# Side-chain swaps in a minibinder against a TusE/DsrC/DsvC family protein

The binder covered a patch made of the target's C-terminal tail, neighboring helices and a loop near its N-terminus. This surface mixed hydrophobic side chains with lysines, an arginine and exposed backbone. The target was a bacterial sulfur relay protein of the TusE/DsrC/DsvC family, and the binder had 78 residues, with the interface formed mainly by its second and third helices.

Target sequence: MPEVQFGGKTFVVDEDGFIDSYTNWSQEWVQFVKKEEGIDELTAEHQDVIRVLREYYEKNGIAPMVRVLSKVTGFKLKHIYELFPSGPGKGACKMAGLPKPTGCV

Starting binder sequence: PSPEDRAVMRLLAGVRSGRDAMFLWNVYLGMLFALDEGISERTVREAVEFEGGRFLPILRRIARVAIRKNRRLRRARQ

Modelled complex:
């Protein structure tokens, strides 16, 4: 299994770089993905998206579809792309420590 | 329902699992939502390629239909 070392921690990742275990998520993982994505500052809005994704996944066992994510956060989908340039799946779900999504859009 | 909606319904008629068909229908609605909000066709196609998994072949077809519907609706608004 591929590994990522960052901030004194080791993370096991899948073939696409998504963290292997939802429970191994930490702020070091968030900072790693922030650096990988080239995001300057993580704002309260970024944190809202991450929180919603983790709460939804914990309840439902899958990532929310983009319509649901937009509705629950109150953010337009275009704004979510501004926060996470790689998009809700490749960017936001990855930072939130979710497995690689299917059908997020 | 629109001609595009009916085309997707025909694609989904071949899907054996009712749960899979409902899931794919909701992905179609999500694509239309994204396109209507101004997310590019390229971004939608790239998301399909990244996220499609076992559904990749049918999702490529669904994306083409969603893009066609969005283009038609945008022309009608001009």

All structures were computed rather than measured, so every effect on binding is a prediction. Each swap was made in the binder and compared with the best design so far.

## Trial 1: F50L

Binder Phe50, in helix 3, lay against target Asp16, Phe18, Lys90 and Lys100, and its backbone hydrogen-bonded to Lys100. F50L appeared highly detrimental to predicted binding and was dropped. Leucine reached only Lys90, and the hydrogen bond disappeared. A broad aromatic ring was probably needed to span target Phe18 and the lysine side chains.

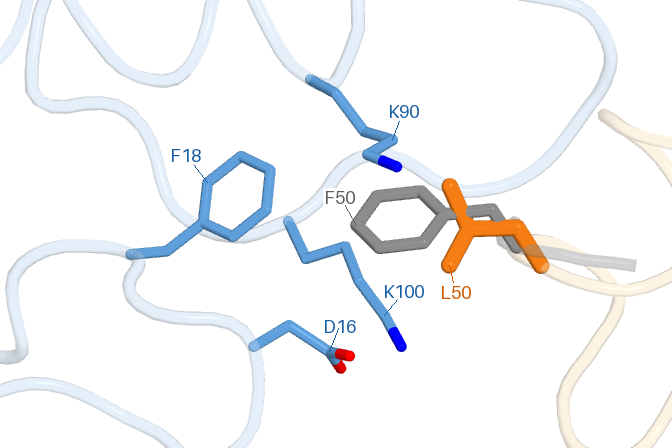
F50L with target Asp16, Phe18, Lys90 and Lys100; close-ups show the old side chain in gray, the new one in orange and target residues in blue. Dashes in these pictures mark polar contacts in a single prediction; only those that persist from model to model count as bonds in the text.

## Trial 2: T43E

Binder Thr43, in helix 3, rested on target Tyr81. With T43E introduced, the predicted verdict was severe impairment, and threonine stayed. Glutamate still touched Tyr81, so the contacts did not explain the loss. A longer, charged side chain may have been costly beside the aromatic ring.

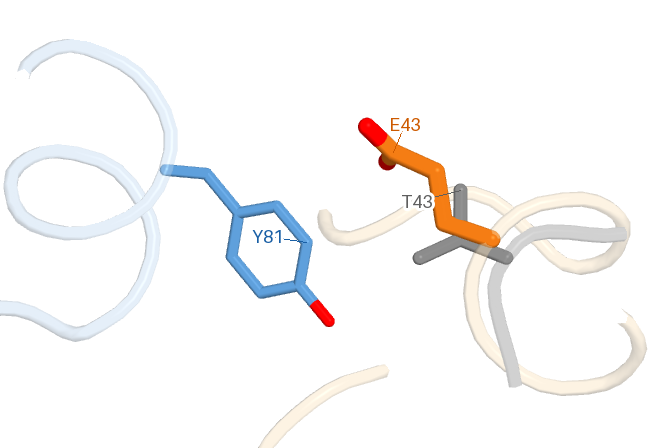
T43E beside target Tyr81.

## Trial 3: L29S

Binder Leu29, in helix 2, leaned against target Arg67. The L29S variant was expected to bind about as well as the starting design and was not adopted. Serine made no lasting contact with the target, which suggested that the leucine contact contributed little.

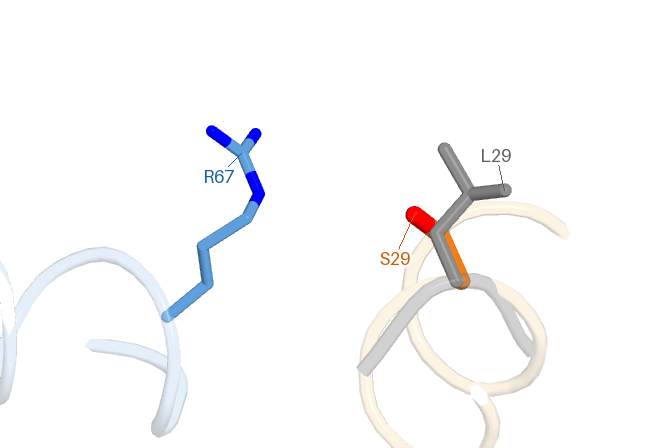
L29S near target Arg67.

## Trial 4: E51M

Binder Glu51, in helix 3, touched Pro101, Thr102 and Cys104 in the target's tail and hydrogen-bonded to the backbone of Cys104 and Val105. E51M appeared detrimental to modelled binding and was discarded. Methionine touched only Thr102 and Gly103 and made no hydrogen bonds, while binder Val27 lost target Gly103. The long, nonpolar chain seemed a poor fit against this part of the tail.

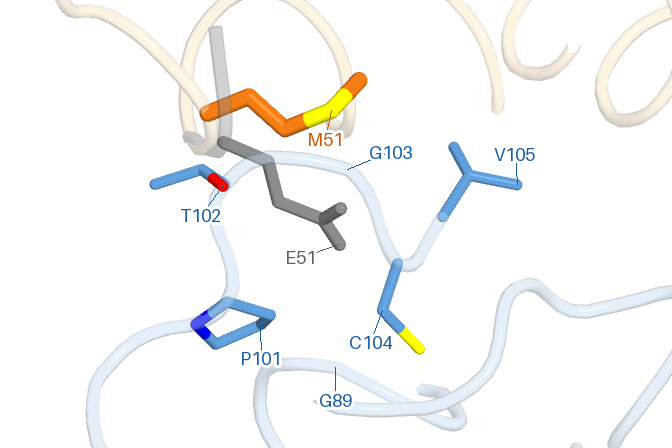
E51M with target Gly89 and Pro101 through Val105.

## Trial 5: E51D

E51D shortened the same binder glutamate, which lay along the target's tail, while preserving its charge. The computed verdict was impairment, so Glu51 remained. Aspartate touched target Thr102 and Gly103 and hydrogen-bonded to the backbone of Gly103 and Cys104, with a further backbone-to-backbone bond to Gly103. Like methionine, it no longer nestled against Pro101 or Cys104 or bonded to Val105. Hydrogen bonds alone were apparently not enough here.

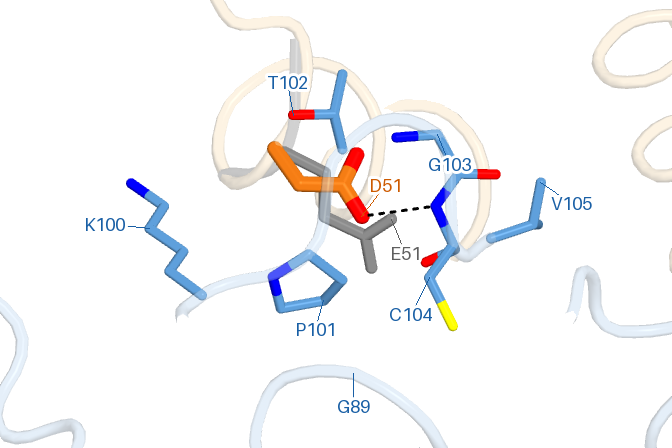
E51D with target Gly89 and Lys100 through Val105.

## Trial 6: I39Y

Binder Ile39, in the loop between helices 2 and 3, sat against target Leu77, Lys78 and Tyr81. The I39Y variant was predicted to bind far less tightly than the starting design and was set aside. Its position on the target was too uncertain to assign contacts. Tyrosine may have been too bulky for a hydrophobic spot that suited isoleucine.

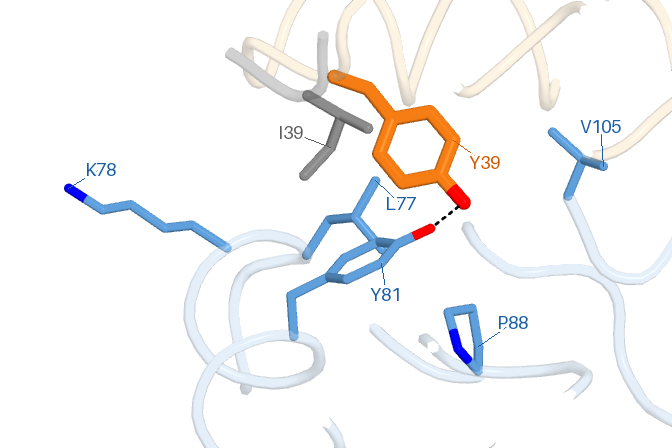
I39Y with target Leu77, Lys78, Tyr81, Pro88 and Val105.

## Trial 7: G30D

Binder Gly30, in helix 2, only grazed target Val66, Arg67 and Val105. G30D appeared beneficial to predicted binding, and the variant became the best design so far. Aspartate contacted target Met65, Val66 and Arg67, hydrogen-bonded to the Val66 backbone and formed a salt bridge with Arg67. It probably helped by filling vacant space with a charge complementary to the arginine.

Elsewhere, binder Val27 traded target Gly103 for Met65, and binder Phe23 lost Met65. Binder Glu37 gained a hydrogen bond to the target's Lys78 backbone, while binder Glu51 lost its bond to Val105.

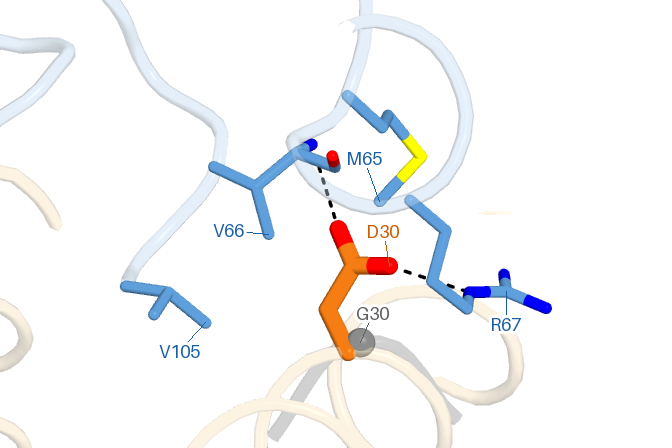
G30D with target Met65, Val66, Arg67 and Val105.

## Trial 8: F33W

In the design now carrying Asp30, binder Phe33 in helix 2 lay against target Arg67, Ser70 and Leu77. Once F33W was introduced, the modelled verdict was severe impairment, and phenylalanine stayed. Tryptophan kept those partners and added Val66, but binder Glu37 lost its contact with target Lys76 and its hydrogen bonds to the Leu77 and Lys78 backbone. The larger ring likely displaced this neighboring anchor.

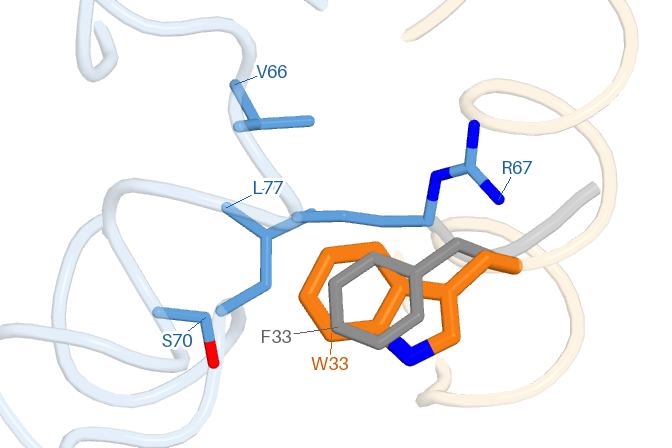
F33W with target Val66, Arg67, Ser70 and Leu77.

## Trial 9: A47L

Binder Ala47, in helix 3, touched the target's last residue, Val105. The A47L variant was expected to bind less tightly than the best design so far and was not kept. Leucine lost Val105 and merely brushed Tyr81. The space beside the target's C-terminus seemed to suit a small side chain.

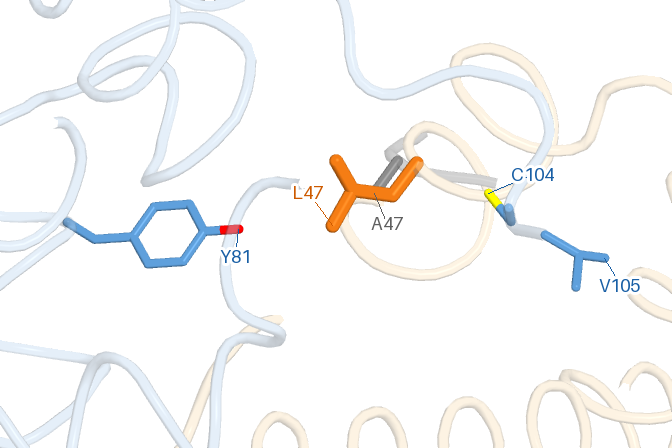
A47L with target Tyr81, Cys104 and Val105.

## Trial 10: E37L

Binder Glu37, in helix 2, touched target Lys76 and Leu77 and hydrogen-bonded to the backbone of Leu77 and Lys78. E37L appeared strongly detrimental to computed binding and was dropped. The variant could not be placed reliably on the target. A leucine side chain cannot accept hydrogen bonds from backbone amides, so the swap probably removed an anchor.

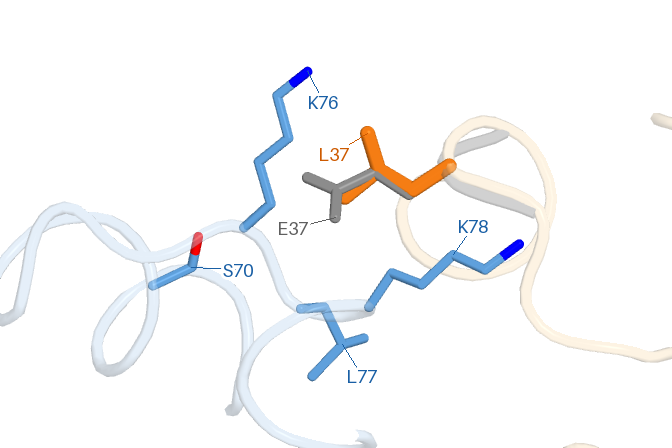
E37L, laid onto the earlier design's pose, with target Ser70, Lys76, Leu77 and Lys78.

## Trial 11: E51V

With Asp30 present, binder Glu51 rested against target Pro101, Thr102 and Cys104. For E51V, the predicted verdict was essentially no change, and the swap was not carried forward. Valine lost Pro101 but, unlike methionine and aspartate earlier, stayed against Cys104 as well as Thr102. A compact, branched side chain apparently fitted, and the negative charge seemed dispensable in this design.

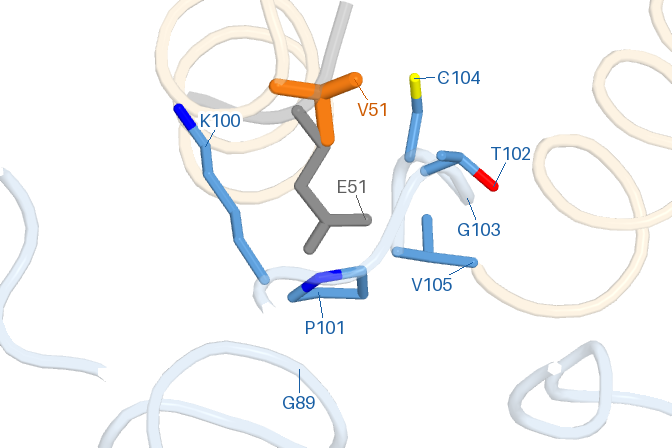
E51V with target Gly89 and Lys100 through Val105.

## Trial 12: N26H

Binder Asn26, in helix 2, touched target Met65 and hydrogen-bonded to Arg67 through both backbone and side chain. The N26H variant was modelled to bind about as well as the best design so far, so asparagine stayed. Histidine preserved all these interactions, probably because its ring nitrogen can accept a hydrogen bond much as asparagine's oxygen does.

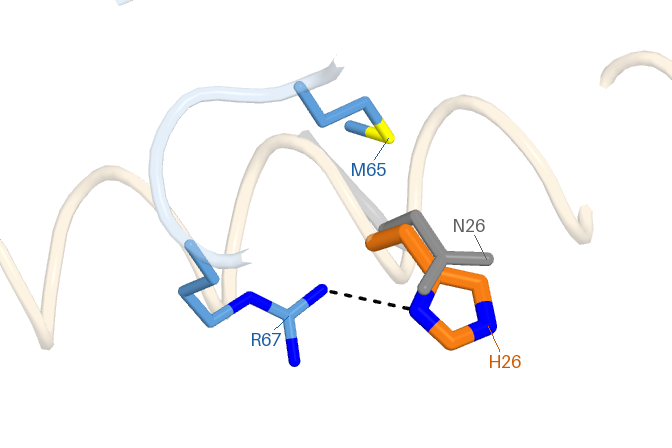
N26H with target Met65 and Arg67.

## Trial 13: E37M

E37M replaced the binder glutamate that touched target Lys76 and Leu77 and bonded to the Leu77 and Lys78 backbone. It appeared very detrimental to predicted binding and was discarded. Methionine only skimmed Lys78, and binder Val27 lost target Met65. Together with the leucine result, this suggested that the site needed the carboxylate's hydrogen bonds, which a nonpolar chain of similar length could not supply.

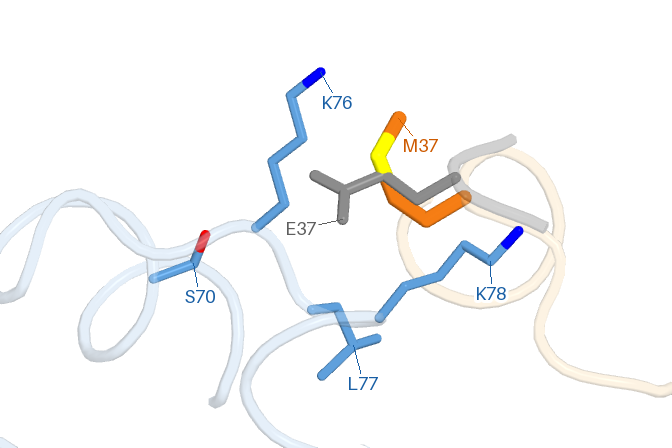
E37M with target Ser70, Lys76, Leu77 and Lys78.

## Trial 14: V27K

Binder Val27, in helix 2, contacted target Met65 and Cys104. With V27K in place, the computed verdict was little or no change, and valine was retained. Lysine kept only Met65. Binder Phe23 regained Met65 as binder Asp30 lost it, and binder Glu51 lost Cys104. The interface seemed able to absorb this reshuffling.

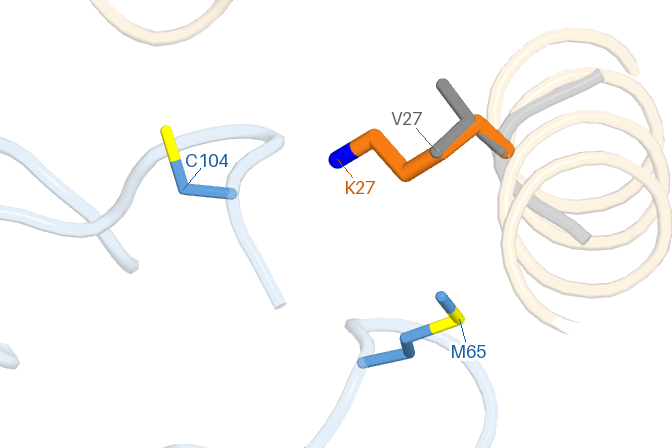
V27K with target Met65 and Cys104.

## Trial 15: N26R

N26R changed the binder asparagine that touched target Met65 and hydrogen-bonded to Arg67. The variant was predicted to bind much less tightly than the best design so far and was set aside. Arginine kept Met65 but lost the bonds to Arg67. Binder Leu29 also lost Arg67, although binder Val27 gained target Gly103. Unlike asparagine or histidine, arginine offered no side-chain acceptor, and its positive charge probably repelled Arg67.

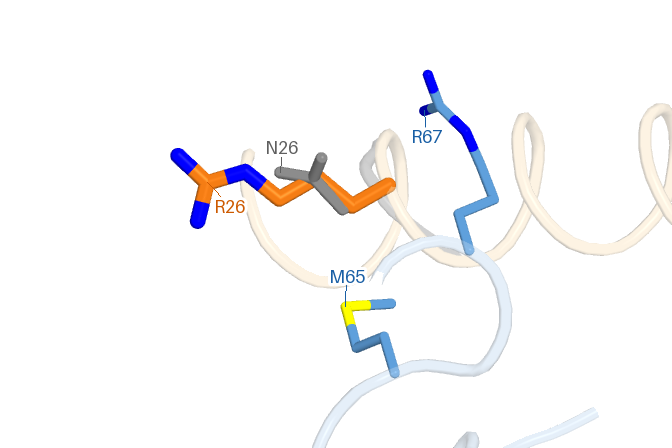
N26R with target Met65 and Arg67.

## Trial 16: L59M

Binder Leu59, in helix 4, touched target Cys104. L59M appeared inconsequential for modelled binding and was not adopted. Methionine met Gly103 instead, suggesting that either hydrophobic side chain could lie along this edge of the tail.

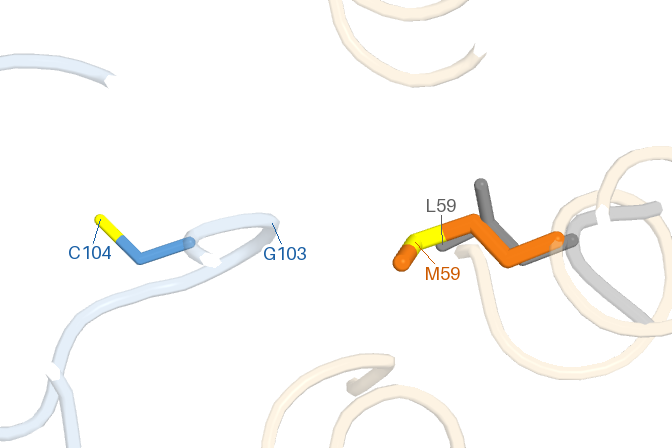
L59M with target Gly103 and Cys104.

## Trial 17: E51T

E51T replaced binder Glu51, still against target Pro101, Thr102 and Cys104. The predicted verdict was improvement, and the swap was kept. Threonine touched Thr102 and Cys104, hydrogen-bonded to the Cys104 backbone and made a backbone-to-backbone bond with Gly103. Binder Val27, Met31 and Phe55 gained contacts with target Gly103, Val105 and Thr102, respectively.

Threonine probably succeeded by combining valine's branched fit with a hydroxyl group. Aspartate had offered hydrogen bonds without that fit, and methionine had offered neither, although both were tried before Asp30 was present.

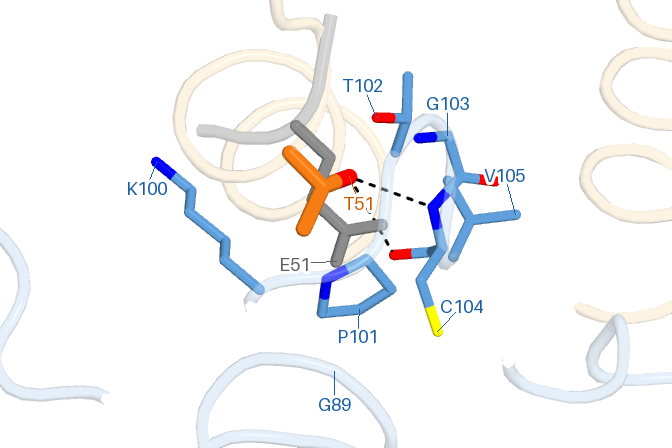
E51T with target Gly89 and Lys100 through Val105.

## The final design

The best design overall carried G30D+E51T. It was predicted to bind far better than the starting design, and its interface was modelled with confidence.

Final binder sequence: PSPEDRAVMRLLAGVRSGRDAMFLWNVYLDMLFALDEGISERTVREAVEFTGGRFLPILRRIARVAIRKNRRLRRARQ

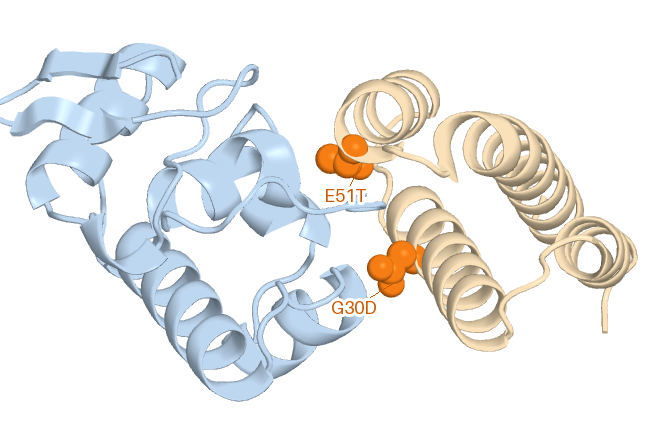
The whole final complex, with the target in pale blue, the binder in pale orange and the side chains that differ from the start as orange spheres.

## What the predictions favor for this target

Around target Arg67, the predictions favored hydrogen-bond acceptors: a salt-bridging aspartate at binder position 30, and asparagine or histidine, but not arginine, at 26. The target's Leu77 and Lys78 backbone called for glutamate at binder position 37, where nonpolar replacements were very costly.

Along the target's tail, the models preferred a short, branched, hydroxyl-bearing threonine at binder position 51, with methionine and aspartate best avoided. They also favored a small alanine over leucine at binder position 47, beside target Val105.

The hydrophobic contacts appeared to depend on size and shape. The predictions favored phenylalanine over leucine at binder position 50, phenylalanine over tryptophan at 33, and isoleucine over tyrosine at 39. Beside target Tyr81, they favored threonine over glutamate at binder position 43. Binder positions 27, 29 and 59 each tolerated the one swap tried there and looked the most open to variation.